# Shaping a nanobody against glutathione S-transferase

How does a binder grip a surface that is partly greasy, partly charged and partly bare backbone? The site on this glutathione S-transferase from *Catellatospora methionotrophica* poses that problem. A short helical stretch presents proline, phenylalanine, histidine and alanine, while acidic residues, arginines and loops lie around it. A binder has to cover the nonpolar atoms and find partners for the polar groups it buries.

Target sequence: MLIYKILLPSEWAALEQAGQFDGSPFDHASGFVHLSSRDQVAATALRVFGGEPELVVVAVDPRAVTETLRWEESRDRGVFPHVYGPLLRSAVVAVYRVAGAAAVDEALPR

Starting nanobody: QVQLVESGGGSVQAGGSLRLSCAASGSISSFKAMGWYRQAPGKQRELVAAIHTSGSTGYADFVKGRFTISRDNAKNTVYLQMNSLKPEDTAVYYCKAVKILNTRTGKREDYWGQGTQVTVSS

Computed backbone of the complex, before any changes:
């Protein structure tokens, strides 16, 4: 099943330019890139990005990040996918531009 | 080796404010990111706020809107302004700095301060 990263539009632009995403400020300080399962991504968008007017949600094939992917407990919210390394553009299989956190669930395939 | 020294901790009533400082012995512009973690007794250390070398910031959801991370490159210092403090914010707060050794692999070196106690009474 695909995993998802919620990006700011500026972060997506930087990913396209550089060919990889190294992490948000929070990702860098944590030591890994925070991603979400399909069942987690809408709640994460509301929790973390509720004030943002536009988001870019990218779908990642977990087979493209097998060597760095770990599923780890996050506080009291369950087990989340964490990527311990950069997220290459080539690992991104779909891109969704979304008009805010509340629109994320509807914008993504089931 | 770079040293990080936190200061500004103390005791405060709920609703109050504190400002933490993290002074680095070297230039903070060499770090990809700096951040604040906290650890309450019996709990795991958790990331609270982060600032990227570009100036971009990020926050844990449980502090968003109440805490502000900032930096002063000339003083080699990162700050955490903590407002509207709650008893659940009681913890030892640690400064962390991250240096990226290889951007292709993400290989990194982490530096930690020794912590400063924050106590919020009801």

All structures and outcomes here are computed predictions, not laboratory measurements. Residues are numbered sequentially along each chain, not by an antibody scheme. Each variant makes one swap in the best design so far, either in a binding loop (CDR1, CDR2 or CDR3) or beside it. Residues marked "target" belong to the enzyme, and all others to the binder.

## 1. R108S

R108, in CDR3, hydrogen-bonds to the backbone of target H28 and rests against target G31. The prediction places R108S far below the starting design.

Serine holds no lasting contact, and framework residue K64 also loses its hydrogen bond to the backbone of target V48. Serine is probably too short to reach a backbone that arginine's long arm can touch. R108 stays.

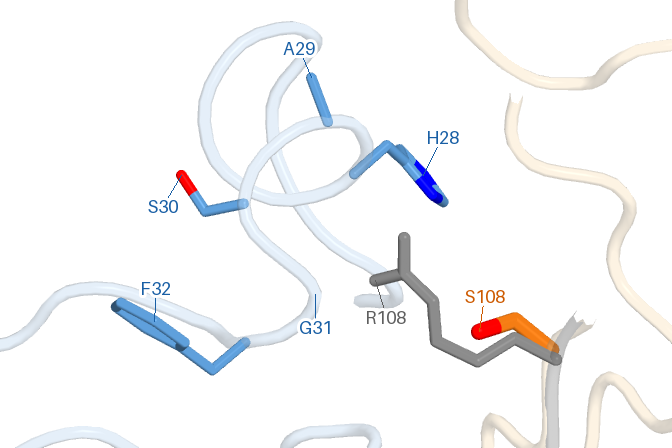
R108S beside target H28, A29 and G31, with the old side chain gray, the new one orange and target residues blue. These views use one predicted model apiece and draw its polar contacts as dashes; the discussion ignores those that don't recur across predictions.

## 2. S56R

S56, in CDR2, only grazes target P25. Predicted binding after S56R is better than that of the starting design.

Arginine lies against target P25 and E11 and forms a salt bridge with E11. Elsewhere, H52 gains a hydrogen bond to target H28, while A33 eases away from it. The likely benefit is that one side chain both covers the proline and brings a positive charge to the glutamate. S56R is carried forward.

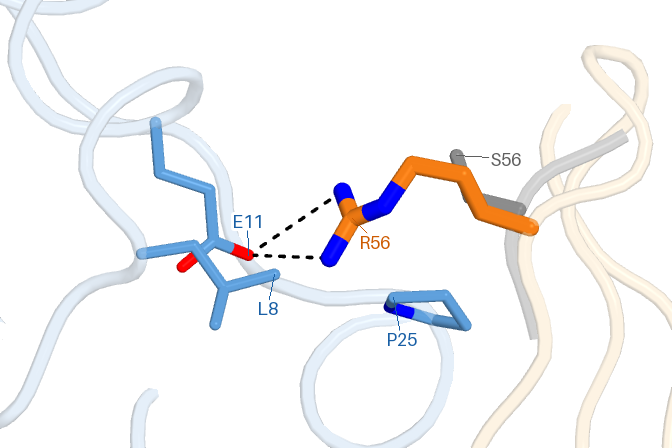
S56R with target L8, E11 and P25.

## 3. A33V

A33, in CDR1, lightly brushes target P25, H28 and A29. Modelled engagement of the target wanes with A33V.

Valine presses on target H28 and A29, but H52 loses both its packing and its hydrogen bond with H28. The branched side chain may crowd a snug spot and disturb its neighbors. Alanine stays.

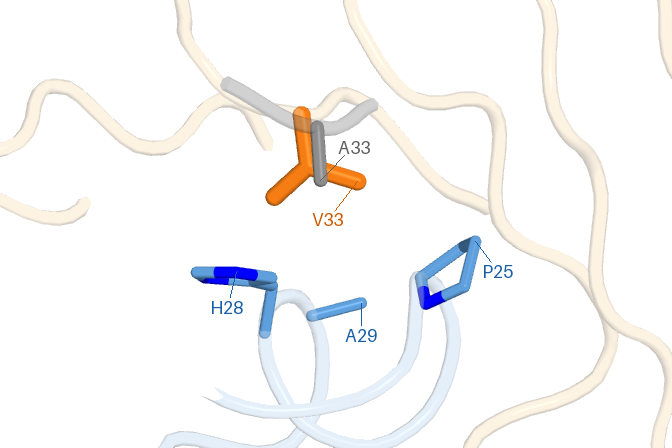
A33V with target P25, H28 and A29.

## 4. H52A

H52, in CDR2, contacts target S24, P25 and H28, and hydrogen-bonds to H28 and the S24 backbone. If H52A is introduced, binding is expected to stay about the same.

Alanine touches only target P25, and the K64 backbone bond to the target disappears. Histidine's hydrogen bonds may be worth little more than the bonds to water they replace. Their dispensability also suggests that losing H52's contacts does not, alone, explain A33V. The swap is not kept.

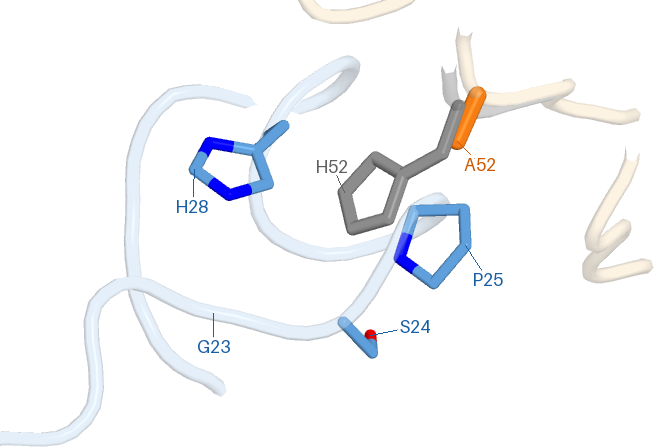
H52A with target S24, P25 and H28.

## 5. R108G

In the best design so far, R108 still hydrogen-bonds to the backbone of target H28. In the prediction, R108G seems to hurt binding severely.

The variant has no reliable docked arrangement, so its contacts cannot be read. Glycine removes the side chain and loosens the loop, and together with serine it suggests that arginine's reach matters. R108 stays.

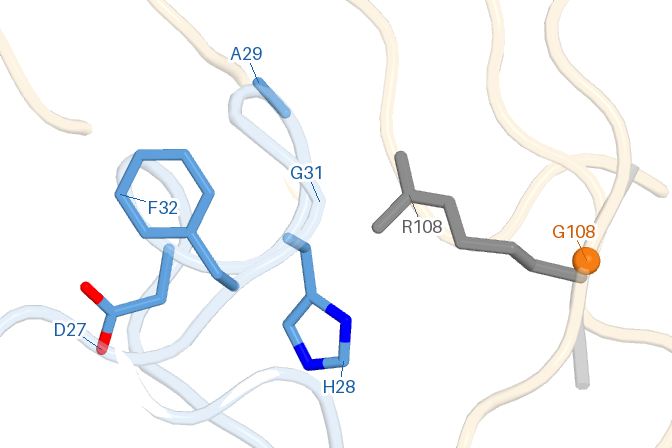
R108G with target H28, A29 and G31.

## 6. K32L

K32, in CDR1, lies against target H28. Relative to the best design so far, K32L is predicted to bind far worse.

Leucine still touches target H28, but two hydrogen bonds vanish: H52 to target H28, and the T103 backbone to target Q20. The contacts do not fully explain so large a drop. Lysine's charge or slender shape may help position the loops, and it is retained.

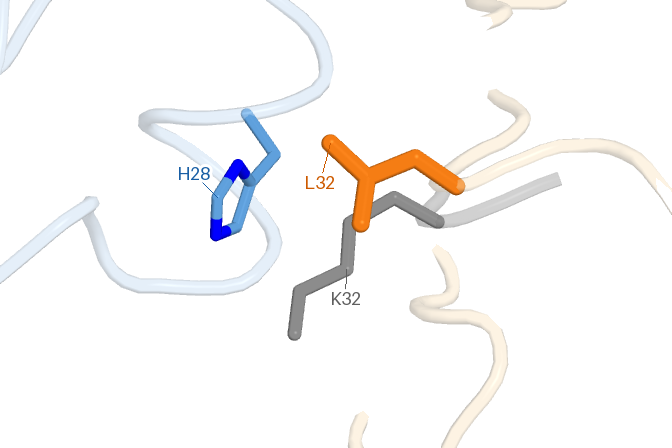
K32L with target H28.

## 7. G106L

G106, in CDR3, just skims target P86. The calculation puts G106L level with the best design so far.

Leucine reaches target D22, G85 and P86, while H52 lets go of target H28 and K64 loses its backbone bond. Gains and losses may cancel, or covering this edge of the site may simply be worth little. Glycine stays.

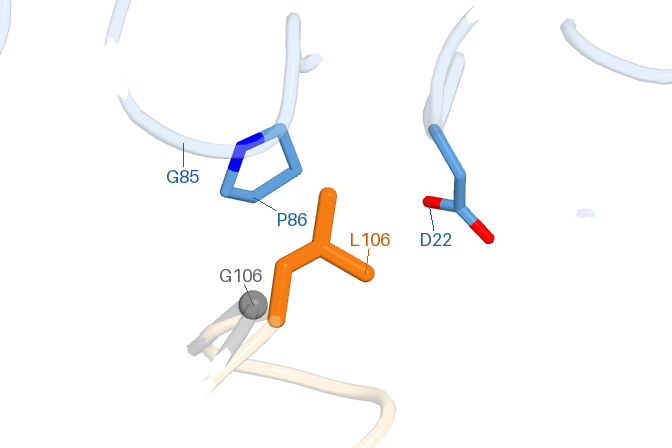
G106L with target D22, G85 and P86.

## 8. T103P

T103, in CDR3, hydrogen-bonds through its backbone to target Q20. Computed binding after T103P is on par with that of the best design so far.

Proline keeps the bond. Since proline has no backbone NH, the carbonyl is presumably the partner, which would explain the indifference to this change of side chain. The swap is not adopted.

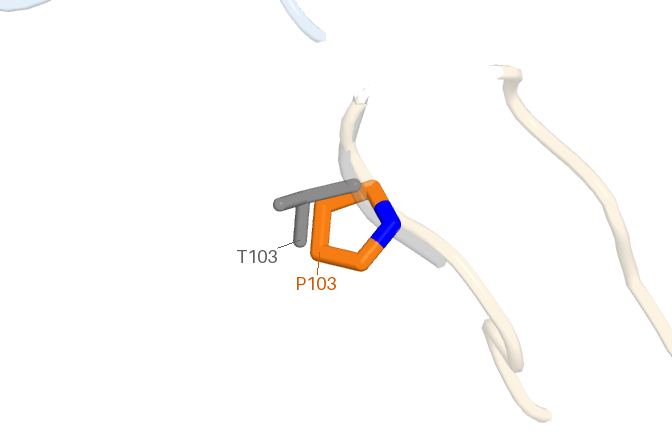
T103P, with no target residue close enough to be drawn.

## 9. A33L

A33 sits in light contact with target P25, H28 and A29. Predicted engagement falls sharply with A33L.

No dependable complex emerges. Leucine is larger than valine and fares worse, which suggests that there is little room against the target's helix, however nonpolar the side chain. Alanine stays.

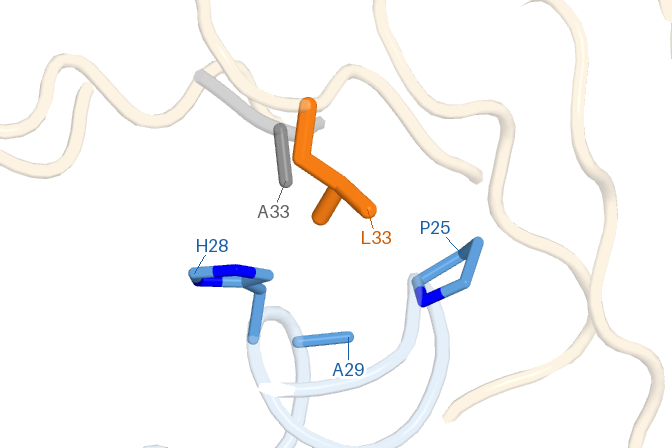
A33L with target P25, H28 and A29.

## 10. R56T

R56 leans on target P25 and E11 and pairs with the glutamate's charge. If R56T is introduced, binding is expected to weaken.

Threonine only grazes target P25, much as the original serine does. A33 settles back against target H28, and H52 loses its hydrogen bond there. This near reversal of S56R supports the idea that reaching E11 matters. R56 stays.

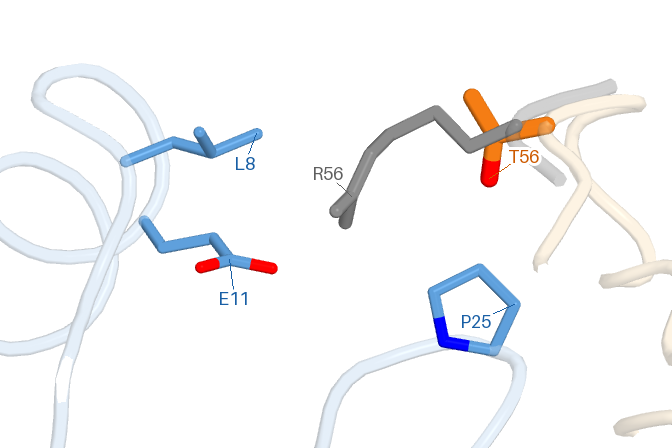
R56T with target L8, E11 and P25.

## 11. R56F

The same R56, with its salt bridge to target E11 and contact with target P25, now becomes phenylalanine. In the model, R56F seems to hurt binding greatly.

The variant finds no trustworthy binding position. Bulk evidently cannot stand in for arginine: a rigid ring offers the glutamate no countercharge and may fit poorly. R56 stays.

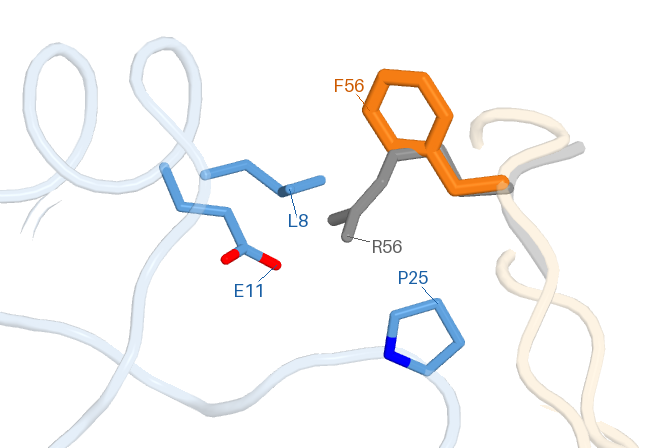
R56F with target L8, E11 and P25.

## 12. I100L

I100, in CDR3, rests on target H28. Relative to the best design so far, I100L probably binds better, according to the prediction.

Leucine itself makes only slight contact with target H28, but its neighbors rearrange. R108 trades its bond to the H28 backbone for hydrogen bonds to the H28 side chain and the backbone of target D22. A33 now packs against H28, and H52 loses its hydrogen bond to it. Moving the side chain's branch point may give R108 room for a better arrangement. I100L is carried forward alongside S56R.

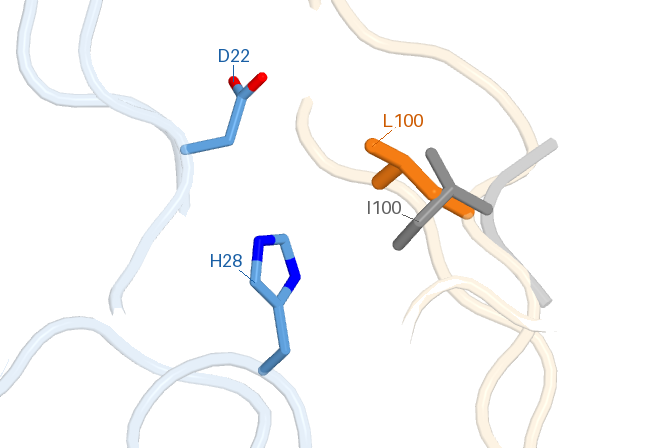
I100L with target D22 and H28.

## 13. K99R

K99, in CDR3, has no persistent contact with the target. The prediction ranks K99R level with the best design so far.

Arginine finds no partner either. Exchanging one positive residue for another away from the contact surface probably changes little. Lysine stays.

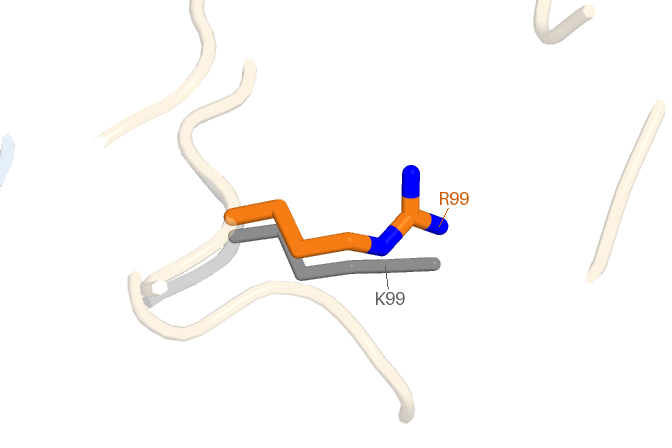
K99R, with no target residue close enough to be drawn.

## 14. A33V, with L100 present

A33 now packs against target H28. Predicted binding after A33V is worse than that of the best design so far.

Valine again contacts target H28 and A29, and this time R108 loses its bond to the backbone of target D22. A different neighbor suffers in each background, consistent with crowding around H28. Alanine stays.

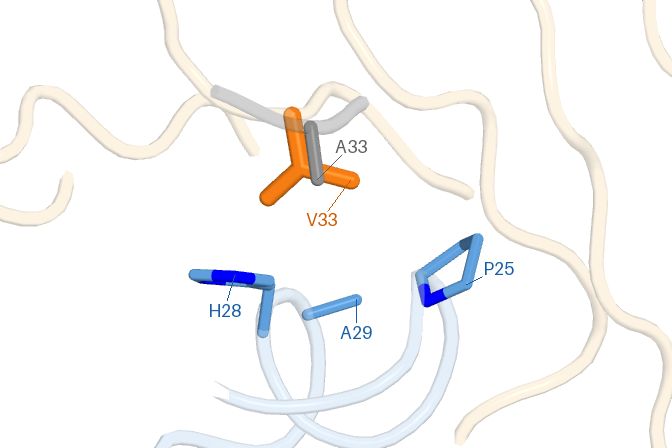
A33V in the L100 background, with target P25, H28 and A29.

## 15. Y59F

Y59, at the end of CDR2, makes glancing contact with target F26. Modelled engagement persists essentially unchanged with Y59F.

Phenylalanine makes the same faint contact, so the hydroxyl appears to contribute little. The swap is not kept.

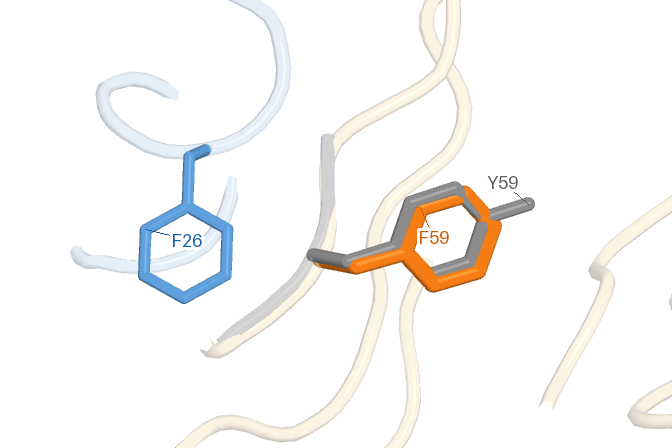
Y59F with target F26.

## 16. R108Y

R108 hydrogen-bonds to target H28 and the backbone of target D22. If R108Y is introduced, binding is expected to weaken greatly.

Tyrosine keeps a hydrogen bond to target H28 and packs against H28 and target G31, but the D22 bond is gone. Size alone is therefore not enough. Like serine and glycine, tyrosine lacks the flexible, positively charged arm with several hydrogen-bond donors that this position seems to need. R108 stays.

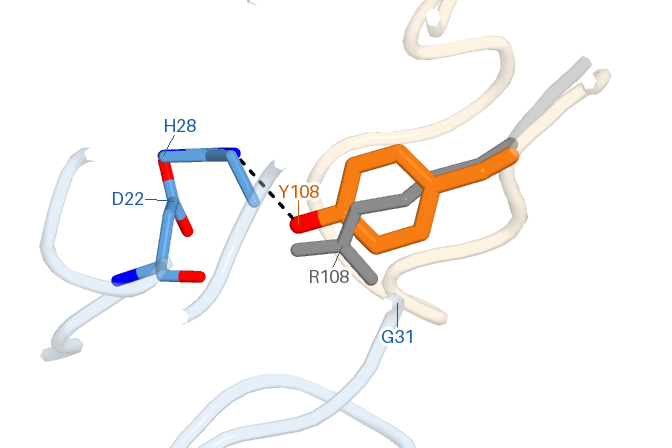
R108Y with target D22, H28 and G31.

## The resulting design

The best design overall carries S56R and I100L. It is predicted to bind better than the start, and its interface is modelled with confidence.

Final sequence: QVQLVESGGGSVQAGGSLRLSCAASGSISSFKAMGWYRQAPGKQRELVAAIHTSGRTGYADFVKGRFTISRDNAKNTVYLQMNSLKPEDTAVYYCKAVKLLNTRTGKREDYWGQGTQVTVSS

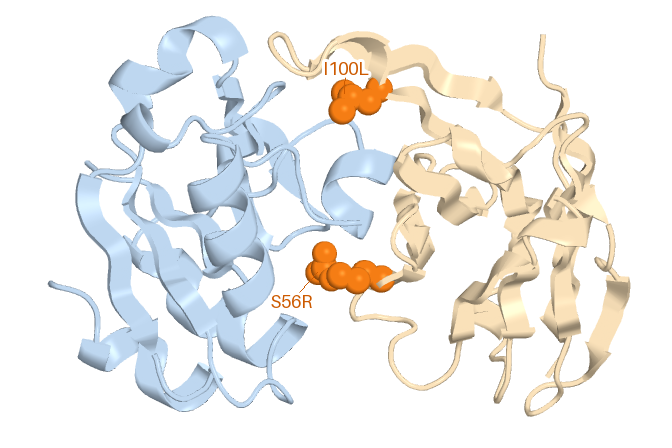
The whole final complex, with the target pale blue, the binder pale orange and the side chains changed by S56R and I100L as orange spheres.

## What this target wants

The predictions favor a close fit around target H28. They prefer arginine at binder position 108, hydrogen-bonding to H28 and the target D22 backbone, with lysine at 32 and a small alanine at 33. At 100 they prefer leucine to isoleucine, apparently for its effect on neighbors. At 56 they favor arginine, which spans target P25 and reaches E11.

The framework also carries part of the modelled interface, although no swap tests it. L47 covers target F26, A29 and S30, and A60 adds to the contact with F26. E46 pairs with target R75, and D61 with target R47 and R77. Y37, along with K96 of CDR3, hydrogen-bonds to the backbone of target A29.

Positions 52, 59, 99, 103 and 106 tolerate the swaps tried, with no predicted gain. The predictions argue against added bulk at 33, leucine at 32, and short or aromatic replacements for the arginines at 56 and 108. They favor well-placed charges and room around target H28 over simply adding contacts.